Scientist: The target is a response regulator from Candidatus Binatus sp., with this sequence: MQSDPEREGPDILVVEDDEDAREALVALLQMKGYHAVPAGNGREALDYLDQASAPELIILDLWMPVMDGWQFRAEQARNPRLAHIPVIVVTALSDRADIDANEVIIKPVDVDRLLTKVDQYCRREPRP

The starting binder is a nanobody, numbered sequentially along its chain: QVQLVESGGGLVQAGGSLRLSCAVSGRTPSNSITGWFRQAPGKEREFVATIFKAFELLLYADSVKGRFTISRDTAKNMVFLQMNSLKIEDTALYYCAVLQFRSGADLYDASDYSYWGQGTQVTVSS

Backbone model:
Amino acid sequence: MQSDPEREGPDILVVEDDEDAREALVALLQMKGYHAVPAGNGREALDYLDQASAPELIILDLWMPVMDGWQFRAEQARNPRLAHIPVIVVTALSDRADIDANEVIIKPVDVDRLLTKVDQYCRREPRP
Amino acid sequence: QVQLVESGGGLVQAGGSLRLSCAVSGRTPSNSITGWFRQAPGKEREFVATIFKAFELLLYADSVKGRFTISRDTAKNMVFLQMNSLKIEDTALYYCAVLQFRSGADLYDASDYSYWGQGTQVTVSS
Repeated sequence: MQSDPEREGPDILVVEDDEDAREALVALLQMKGYHAVPAGNGREALDYLDQASAPELIILDLWMPVMDGWQFRAEQARNPRLAHIPVIVVTALSDRADIDANEVIIKPVDVDRLLTKVDQYCRREPRP
Repeated sequence: QVQLVESGGGLVQAGGSLRLSCAVSGRTPSNSITGWFRQAPGKEREFVATIFKAFELLLYADSVKGRFTISRDTAKNMVFLQMNSLKIEDTALYYCAVLQFRSGADLYDASDYSYWGQGTQVTVSS
């Protein structure tokens, strides 16, 4: 219903089930100048995306309750409005081969490396 | 309520290594973040490193990147700082500190950290 302020939508949607970790990552991104919003699992992420302007990037953890990261990616791929949003997956090495994503970053994560990848996908200039 | 005890400091020759430990005791908020700061004589306290639980994110000051490694042992509620390739300019009093995370917190800013240890002295000689 209300999607008028598309220019006020987030740069990044952070999908992570651990509340403390989720809030810390959102705060870090905001310290670096990004507009980031949280979601606690894949279902919450989809619910947010149904009601709000699409972010430029999704940062996604794989192991979550209710709807995990693999299930989220499957739902995202089936929705033409969402399928094009880039996804960075952050995960343990053992899970790397099981997910199709734009980037997969293996823990532990150097903040500078994460932000470099984020910069590659968060663009504020119009596309031709 | 929250107590922090640093250990592992000492005198070491340039190029050497030390491992600092921080034991965190008492009831910490679930959103706590633990990091290391240092203060050289005549200088202000400066950020060294911190570790986030989120995605195991590691943050280092530029001056220590590649030489220092922060890590944690969640079961023992301990945080470590492995210091390699030590330089004379690393001489300082090293503090473990805890930030109760909140929106708008600046992880580089000592004033945002609520709990502090007494510090452990690291002295690097030529």

Colleague: The structures and binding outcomes here are all predictions, with no measurements behind them.

Scientist: Characterise the binding outcome of L57M and L58V in the binder's CDR2.

Colleague: Predicted binding is about unchanged, so the starting design remains the incumbent. L57 rests against target V109, while M57 also reaches target L25, L28 and V111. V58 keeps the backbone hydrogen bonds to target V109 and V111 but gives up P108, and binder N31 loses target D20. The gains and losses may cancel.

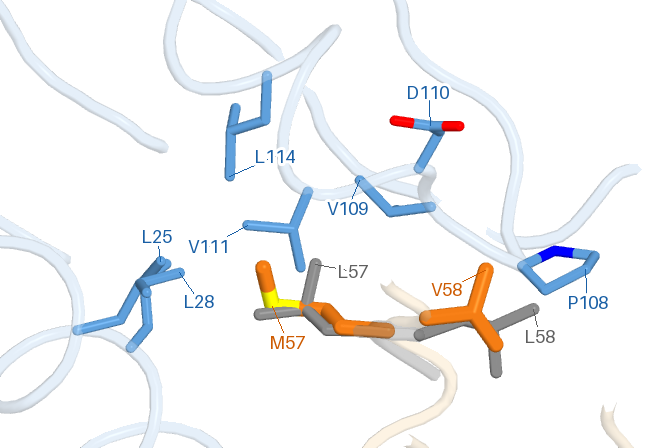
L57M and L58V beside target L25, L28 and P108 to V111, with old side chains gray, new ones orange and target residues blue. Only one of the repeated predictions is pictured each time, with dashes for its possible hydrogen bonds; the text follows the consensus of the predictions, so the two can differ.

Scientist: Should N31Y and I33F in CDR1, combined with Y108M in CDR3, be avoided?

Colleague: Yes, predicted binding drops, and the incumbent stays. N31 forms a backbone hydrogen bond with target D20, while I33 grazes target A24 and Y108 grazes target M31 and K32. The variant has no reliable pose, so crowding by the new rings is only a guess.

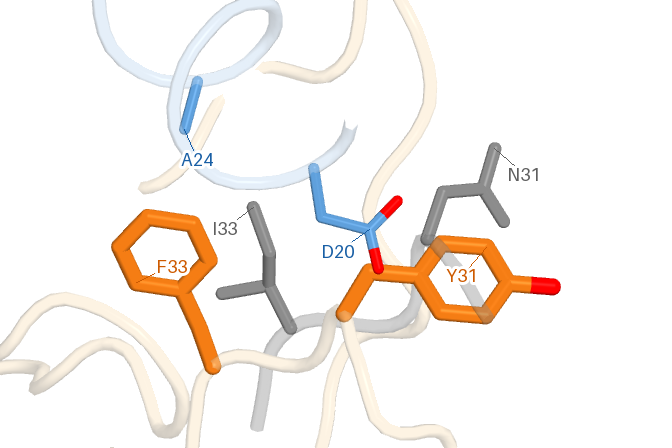
N31Y and I33F beside target D20 and A24.

Scientist: What is the expected effect of F55M and L58V in CDR2, with F101L in CDR3?

Colleague: They are expected to enhance binding, and this variant becomes the incumbent. F55 sits among target L25, I59 and V90 and the charged E16, D61 and K107, whereas M55 touches just the nonpolar A21 and L25. V58 preserves the backbone bonds. L101 keeps target A27 and trades E23 and A24 for M31. Binder L59 and Y108 both gain target D112, though binder N31 and F52 lose contacts. Smaller hydrophobic side chains may settle better here, but no single replacement can take the credit.

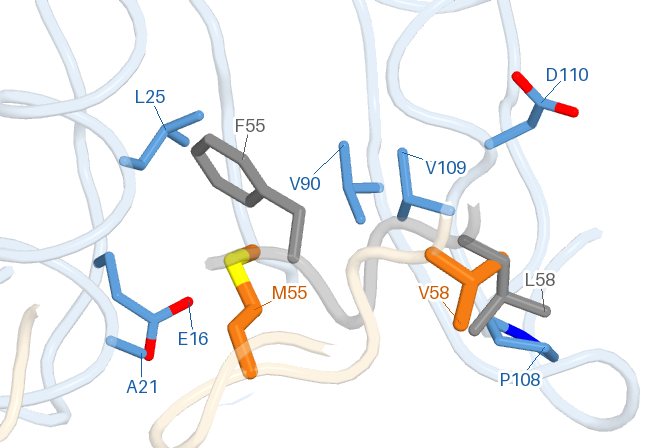
F55M and L58V near target A21, L25, V90 and P108, with the old binder laid onto the new pose.

Scientist: Weaker or stronger: the binder with Q100E, S103P and A105S in CDR3?

Colleague: Neither, by prediction, so the incumbent holds. Position 100 has no lasting target contact either way. P103 newly brushes target Q30 and M31, and S105 meets that methionine more fully than alanine does, without a net benefit.

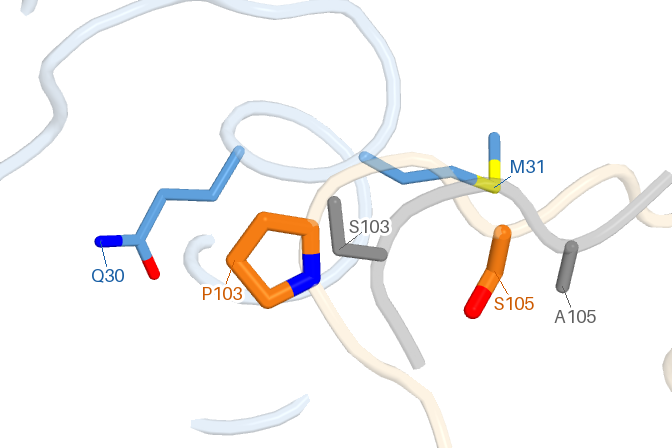
A105S and S103P beside target Q30 and M31.

Scientist: Relative to the incumbent, is the CDR3 variant with R102N and A105S tighter or looser?

Colleague: Tighter in the prediction, and both replacements carry forward. S105 again firms up a glancing contact with target M31, while position 102 only skims it before and after. Since A105S also appears in the preceding neutral variant, the contacts don't settle why this pair helps.

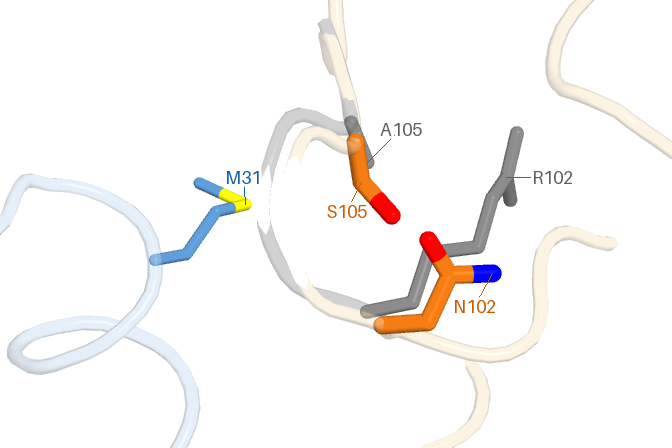
A105S and R102N beside target M31.

Scientist: Characterise the outcome of S30P in CDR1 with E56R in CDR2.

Colleague: Predicted binding is greatly impaired, and neither is kept. S30 touches target D20 and hydrogen-bonds to E23; proline lacks the hydroxyl and hardly reaches D20. R56 retains target P108 and the backbone bond to V109 but loses K107, plausibly because a positive side chain suits that lysine less than glutamate does. The whole pose also shifts.

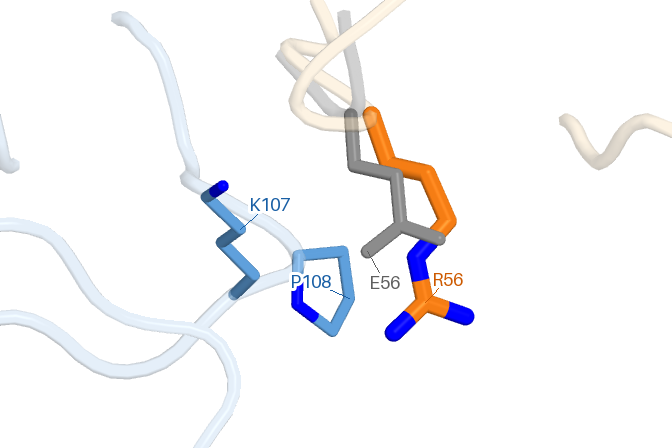
E56R beside target K107 and P108.

Scientist: Should A54L and M55K in CDR2, with L101F in CDR3, be avoided?

Colleague: Yes, predicted binding drops steeply, so the incumbent stays. A54 lies against target D20, M55 against target A21 and L25, and L101 against target A27. No dependable pose emerges for the variant. Leucine may be too large at 54, and lysine would put a charge on a nonpolar patch.

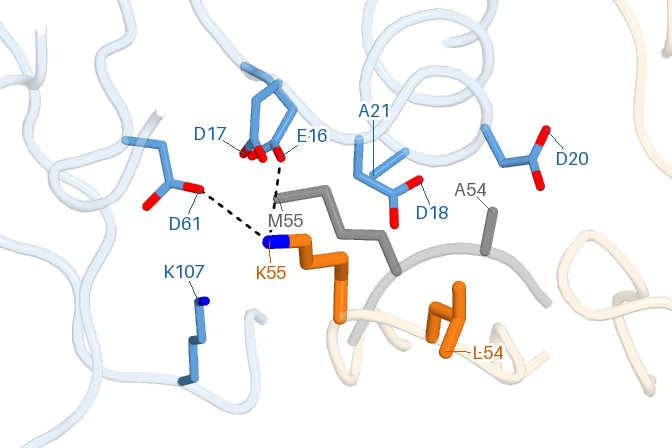
M55K and A54L near target E16, D18, D20, A21 and D61.

Scientist: What is the expected effect of A54I in CDR2 with S105N in CDR3?

Colleague: They are expected to diminish binding severely and are discarded. Both enlarge a small residue that already touches the target, A54 at target D20 and S105 at target M31. Crowding is plausible, but the variant cannot be placed with confidence.

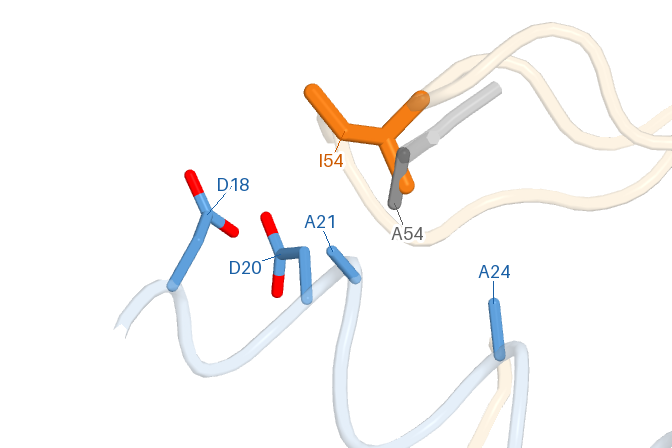
A54I beside target D18, D20, A21 and A24.

Scientist: Weaker or stronger: A54G and E56R in CDR2, with N102L in CDR3?

Colleague: Much weaker, as modelled, and the incumbent stands. G54 loses alanine's contact with target D20 and only grazes A21. R56 again loses target K107, and L102 gives up a faint touch on target M31. Both variants containing E56R fare badly, which casts suspicion on the charge reversal without isolating it.

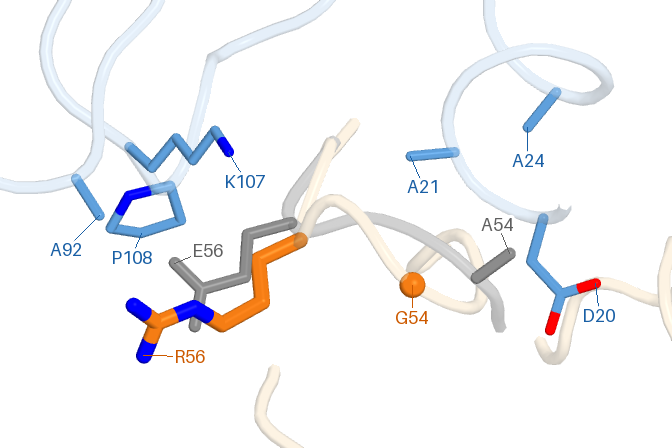
E56R and A54G near target D20, A21, K107 and P108.

Scientist: Is the variant with F52L and V58I in CDR2 and N102Y in CDR3 tighter or looser?

Colleague: Far looser by prediction, so it is set aside. F52 leans on target L28, whereas L52 meets target A24 instead. I58 keeps valine's contacts, Y102 has no stable partner, and binder L59 loses target D112. Removing the ring from target L28 may be part of the cost.

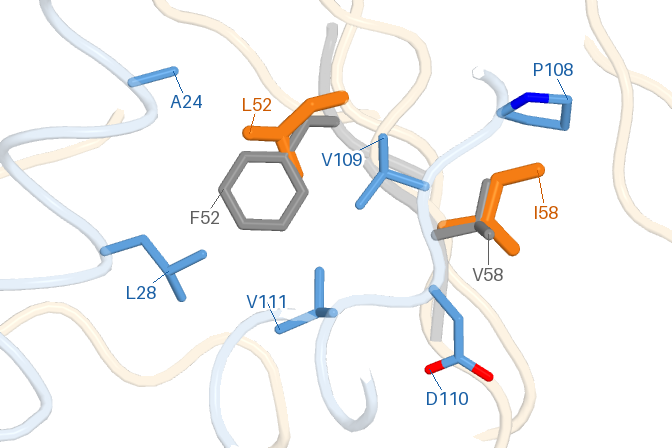
V58I and F52L near target A24, L28 and P108 to V111.

Scientist: Characterise the outcome of S30R in CDR1 with F52V and V58K in CDR2.

Colleague: Computed binding is badly impaired, and the incumbent remains. The replacements remove the serine that bonds to target E23, shrink the ring on target L28 and put a charge beside target P108. Any of these could matter, and there is no trustworthy pose to distinguish them.

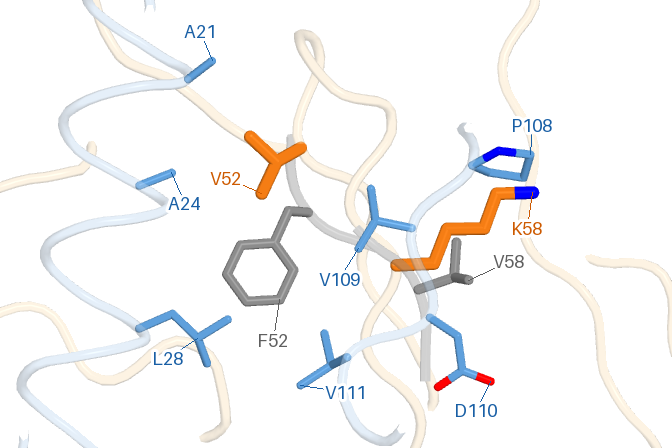
V58K and F52V near target A24, L28 and P108 to V111.

Scientist: Should L57T with L59R in CDR2 be avoided?

Colleague: Yes, predicted binding falls sharply, and both leucines stay. L57 touches target V109, and L59 touches target V111 and D112. Arginine might seem a partner for that aspartate, but the variant finds no convincing pose. The target's valines probably favor hydrophobic neighbours.

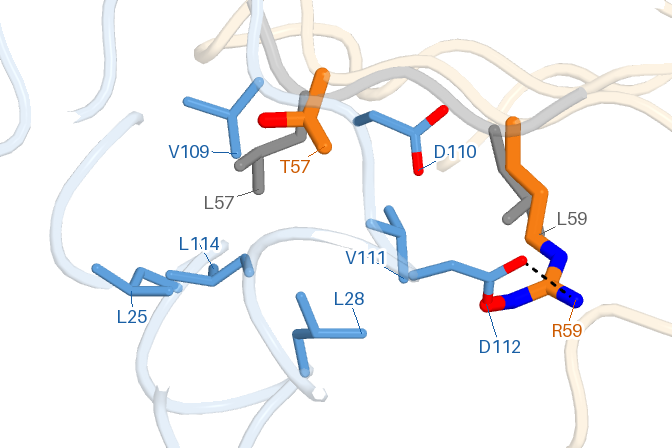
L57T and L59R near target L25, V109, V111 and D112.

Scientist: What is the expected effect of F52Y in CDR2, with L101K and S105M in CDR3?

Colleague: They are expected to diminish binding greatly, so none is kept. In the incumbent, these positions meet target L28, A27 and M31 respectively. A new hydroxyl, a charge or extra bulk may suit that nonpolar helix face poorly, though the variant's pose is too uncertain to say.

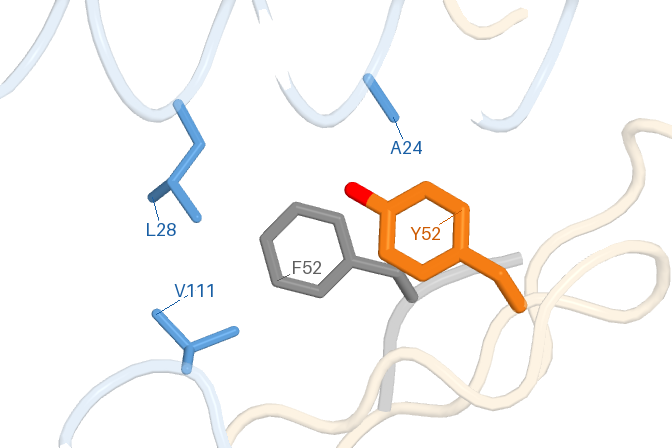
F52Y beside target A24, L28 and V111.

Scientist: Weaker or stronger: the binder with K53W in CDR2?

Colleague: Stronger in the prediction, making this the incumbent. K53 forms a salt bridge with target D18 in the starting design, but by now it has no persistent contact, and neither does W53. The gain belongs to this lone replacement, yet the contacts don't explain it.

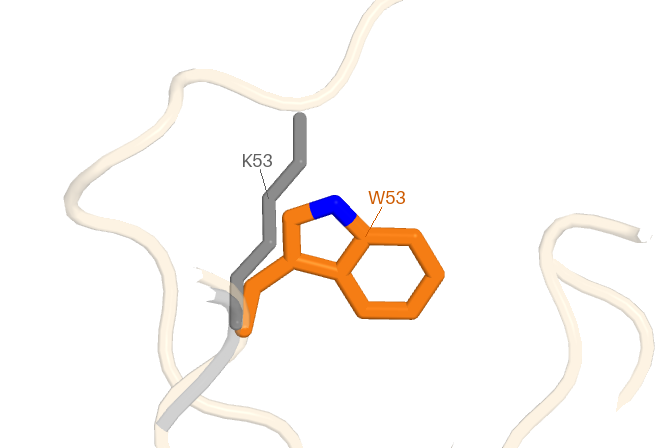
K53W, with no target residue close enough to be drawn.

Scientist: Is the variant with F52M in CDR2 and L107F in CDR3 tighter or looser?

Colleague: Much looser, as computed, and the incumbent holds. Position 52 moves from target L28 to A24, while position 107 moves from target M31 to L28. Binder L101 gains target E23 and A24, and binder D106 gains target M31. Apparently neither these additions nor a different ring on target L28 makes up for the original arrangement.

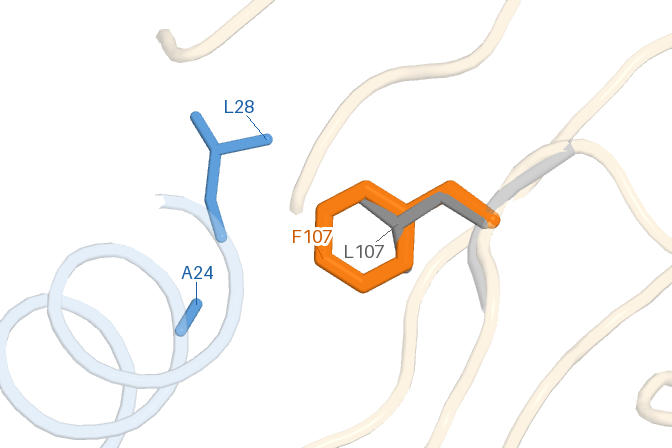
L107F beside target A24 and L28, with the old binder laid onto the new pose.

Scientist: Characterise the outcome of L57M in CDR2 with S103L and G104D in CDR3.

Colleague: Predicted binding improves, and all three carry forward. M57 keeps leucine's contacts with target L25 and V109 and adds A24 and L28. L103 reaches target Q30, where serine has no regular partner, and position 104 stays free of the target. Broader hydrophobic contact may help, but L57M also appears in a neutral variant, so its own contribution is unresolved.

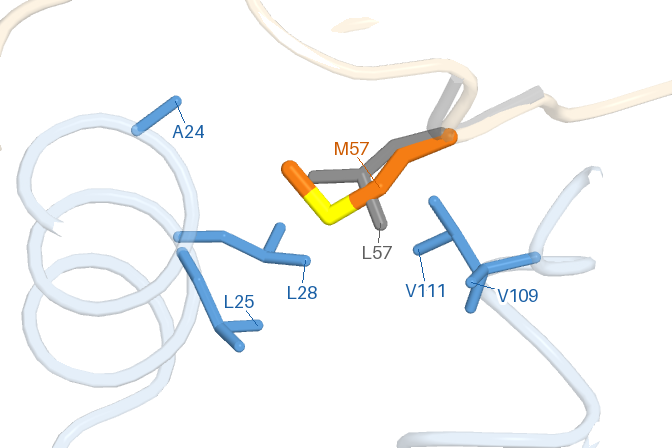
L57M among target A24, L25, L28, V109 and V111.

Scientist: Should V58F and L59E in CDR2, with L101I in CDR3, be avoided?

Colleague: Yes, predicted binding drops heavily, so the incumbent stays. F58 keeps the backbone bonds and spreads from target P108 onto V109 and D110. E59 still touches target V111 and gains a salt bridge to K32, but brings its negative charge close to D112. I101 exchanges target A27 and M31 for A24. Repulsion and the altered helix contacts may outweigh the additions.

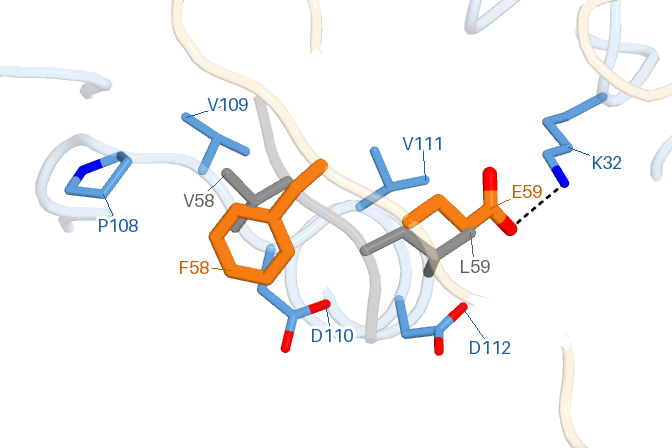
V58F and L59E near target K32 and P108 to D112.

Scientist: What is the expected effect of S111N in CDR3?

Colleague: It is expected to have essentially no effect, and the serine stays. Neither side chain makes sustained contact with the target, which fits that outcome.

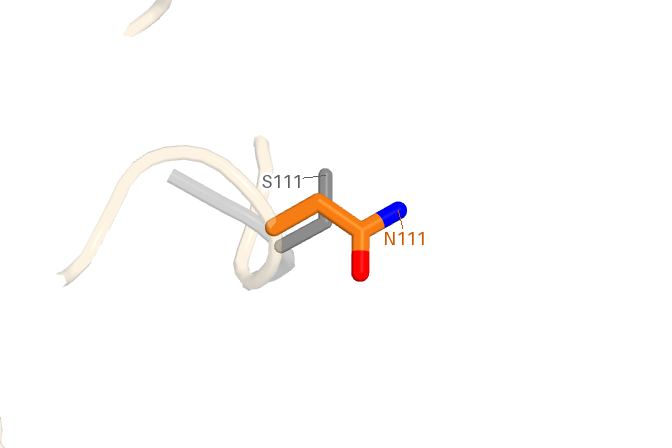
S111N, with no target residue near enough to be shown.

Scientist: Which design is best overall?

Colleague: The incumbent with K53W, F55M, L57M, L58V, F101L, R102N, S103L, G104D and A105S, which is predicted to bind far better than the start and has a confidently modelled interface. Its sequence is: QVQLVESGGGLVQAGGSLRLSCAVSGRTPSNSITGWFRQAPGKEREFVATIFWAMEMVLYADSVKGRFTISRDTAKNMVFLQMNSLKIEDTALYYCAVLQLNLDSDLYDASDYSYWGQGTQVTVSS

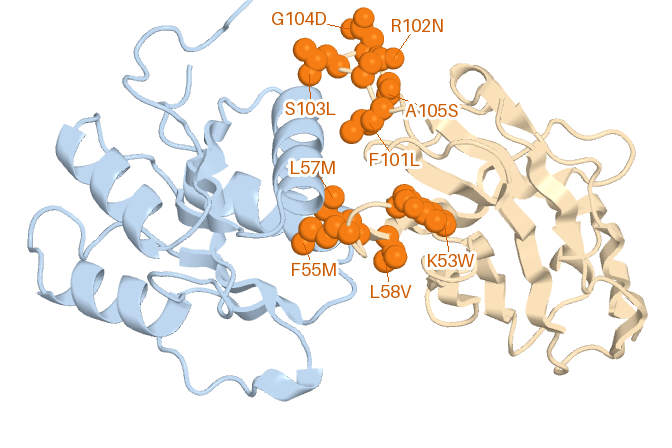
The whole final complex, with the target pale blue, the binder pale orange and side chains that differ from the start as orange spheres.

Scientist: What does this target want from a binder?

Colleague: The predictions favor a CDR2 whose backbone at 56 and 58 hydrogen-bonds to target V109 and V111, surrounded by hydrophobic side chains. Binder F52 meets target L28, M55 meets A21, V58 meets P108, and L59 meets V111 and D112. Binder M57 spans target A24, L25, L28 and V109. In CDR3, they favor leucines at 101, 103 and 107 along target A27, Q30 and M31. Small binder residues S30 and A54 fit against target D20, while binder K65 and Y108 give target D112 a salt bridge and a hydrogen bond. Tryptophan is favored over lysine at binder position 53, for no evident contact reason.

The predictions disfavor variants that replace binder S30, F52 or A54, reverse the charge at 56, make 57 polar, or put a charge at 55, 58, 59 or 101. Those warnings all come from combined replacements, so each is tentative. Overall, the predictions favor keeping the backbone pairing and the close hydrophobic fit around it over simply adding contacts.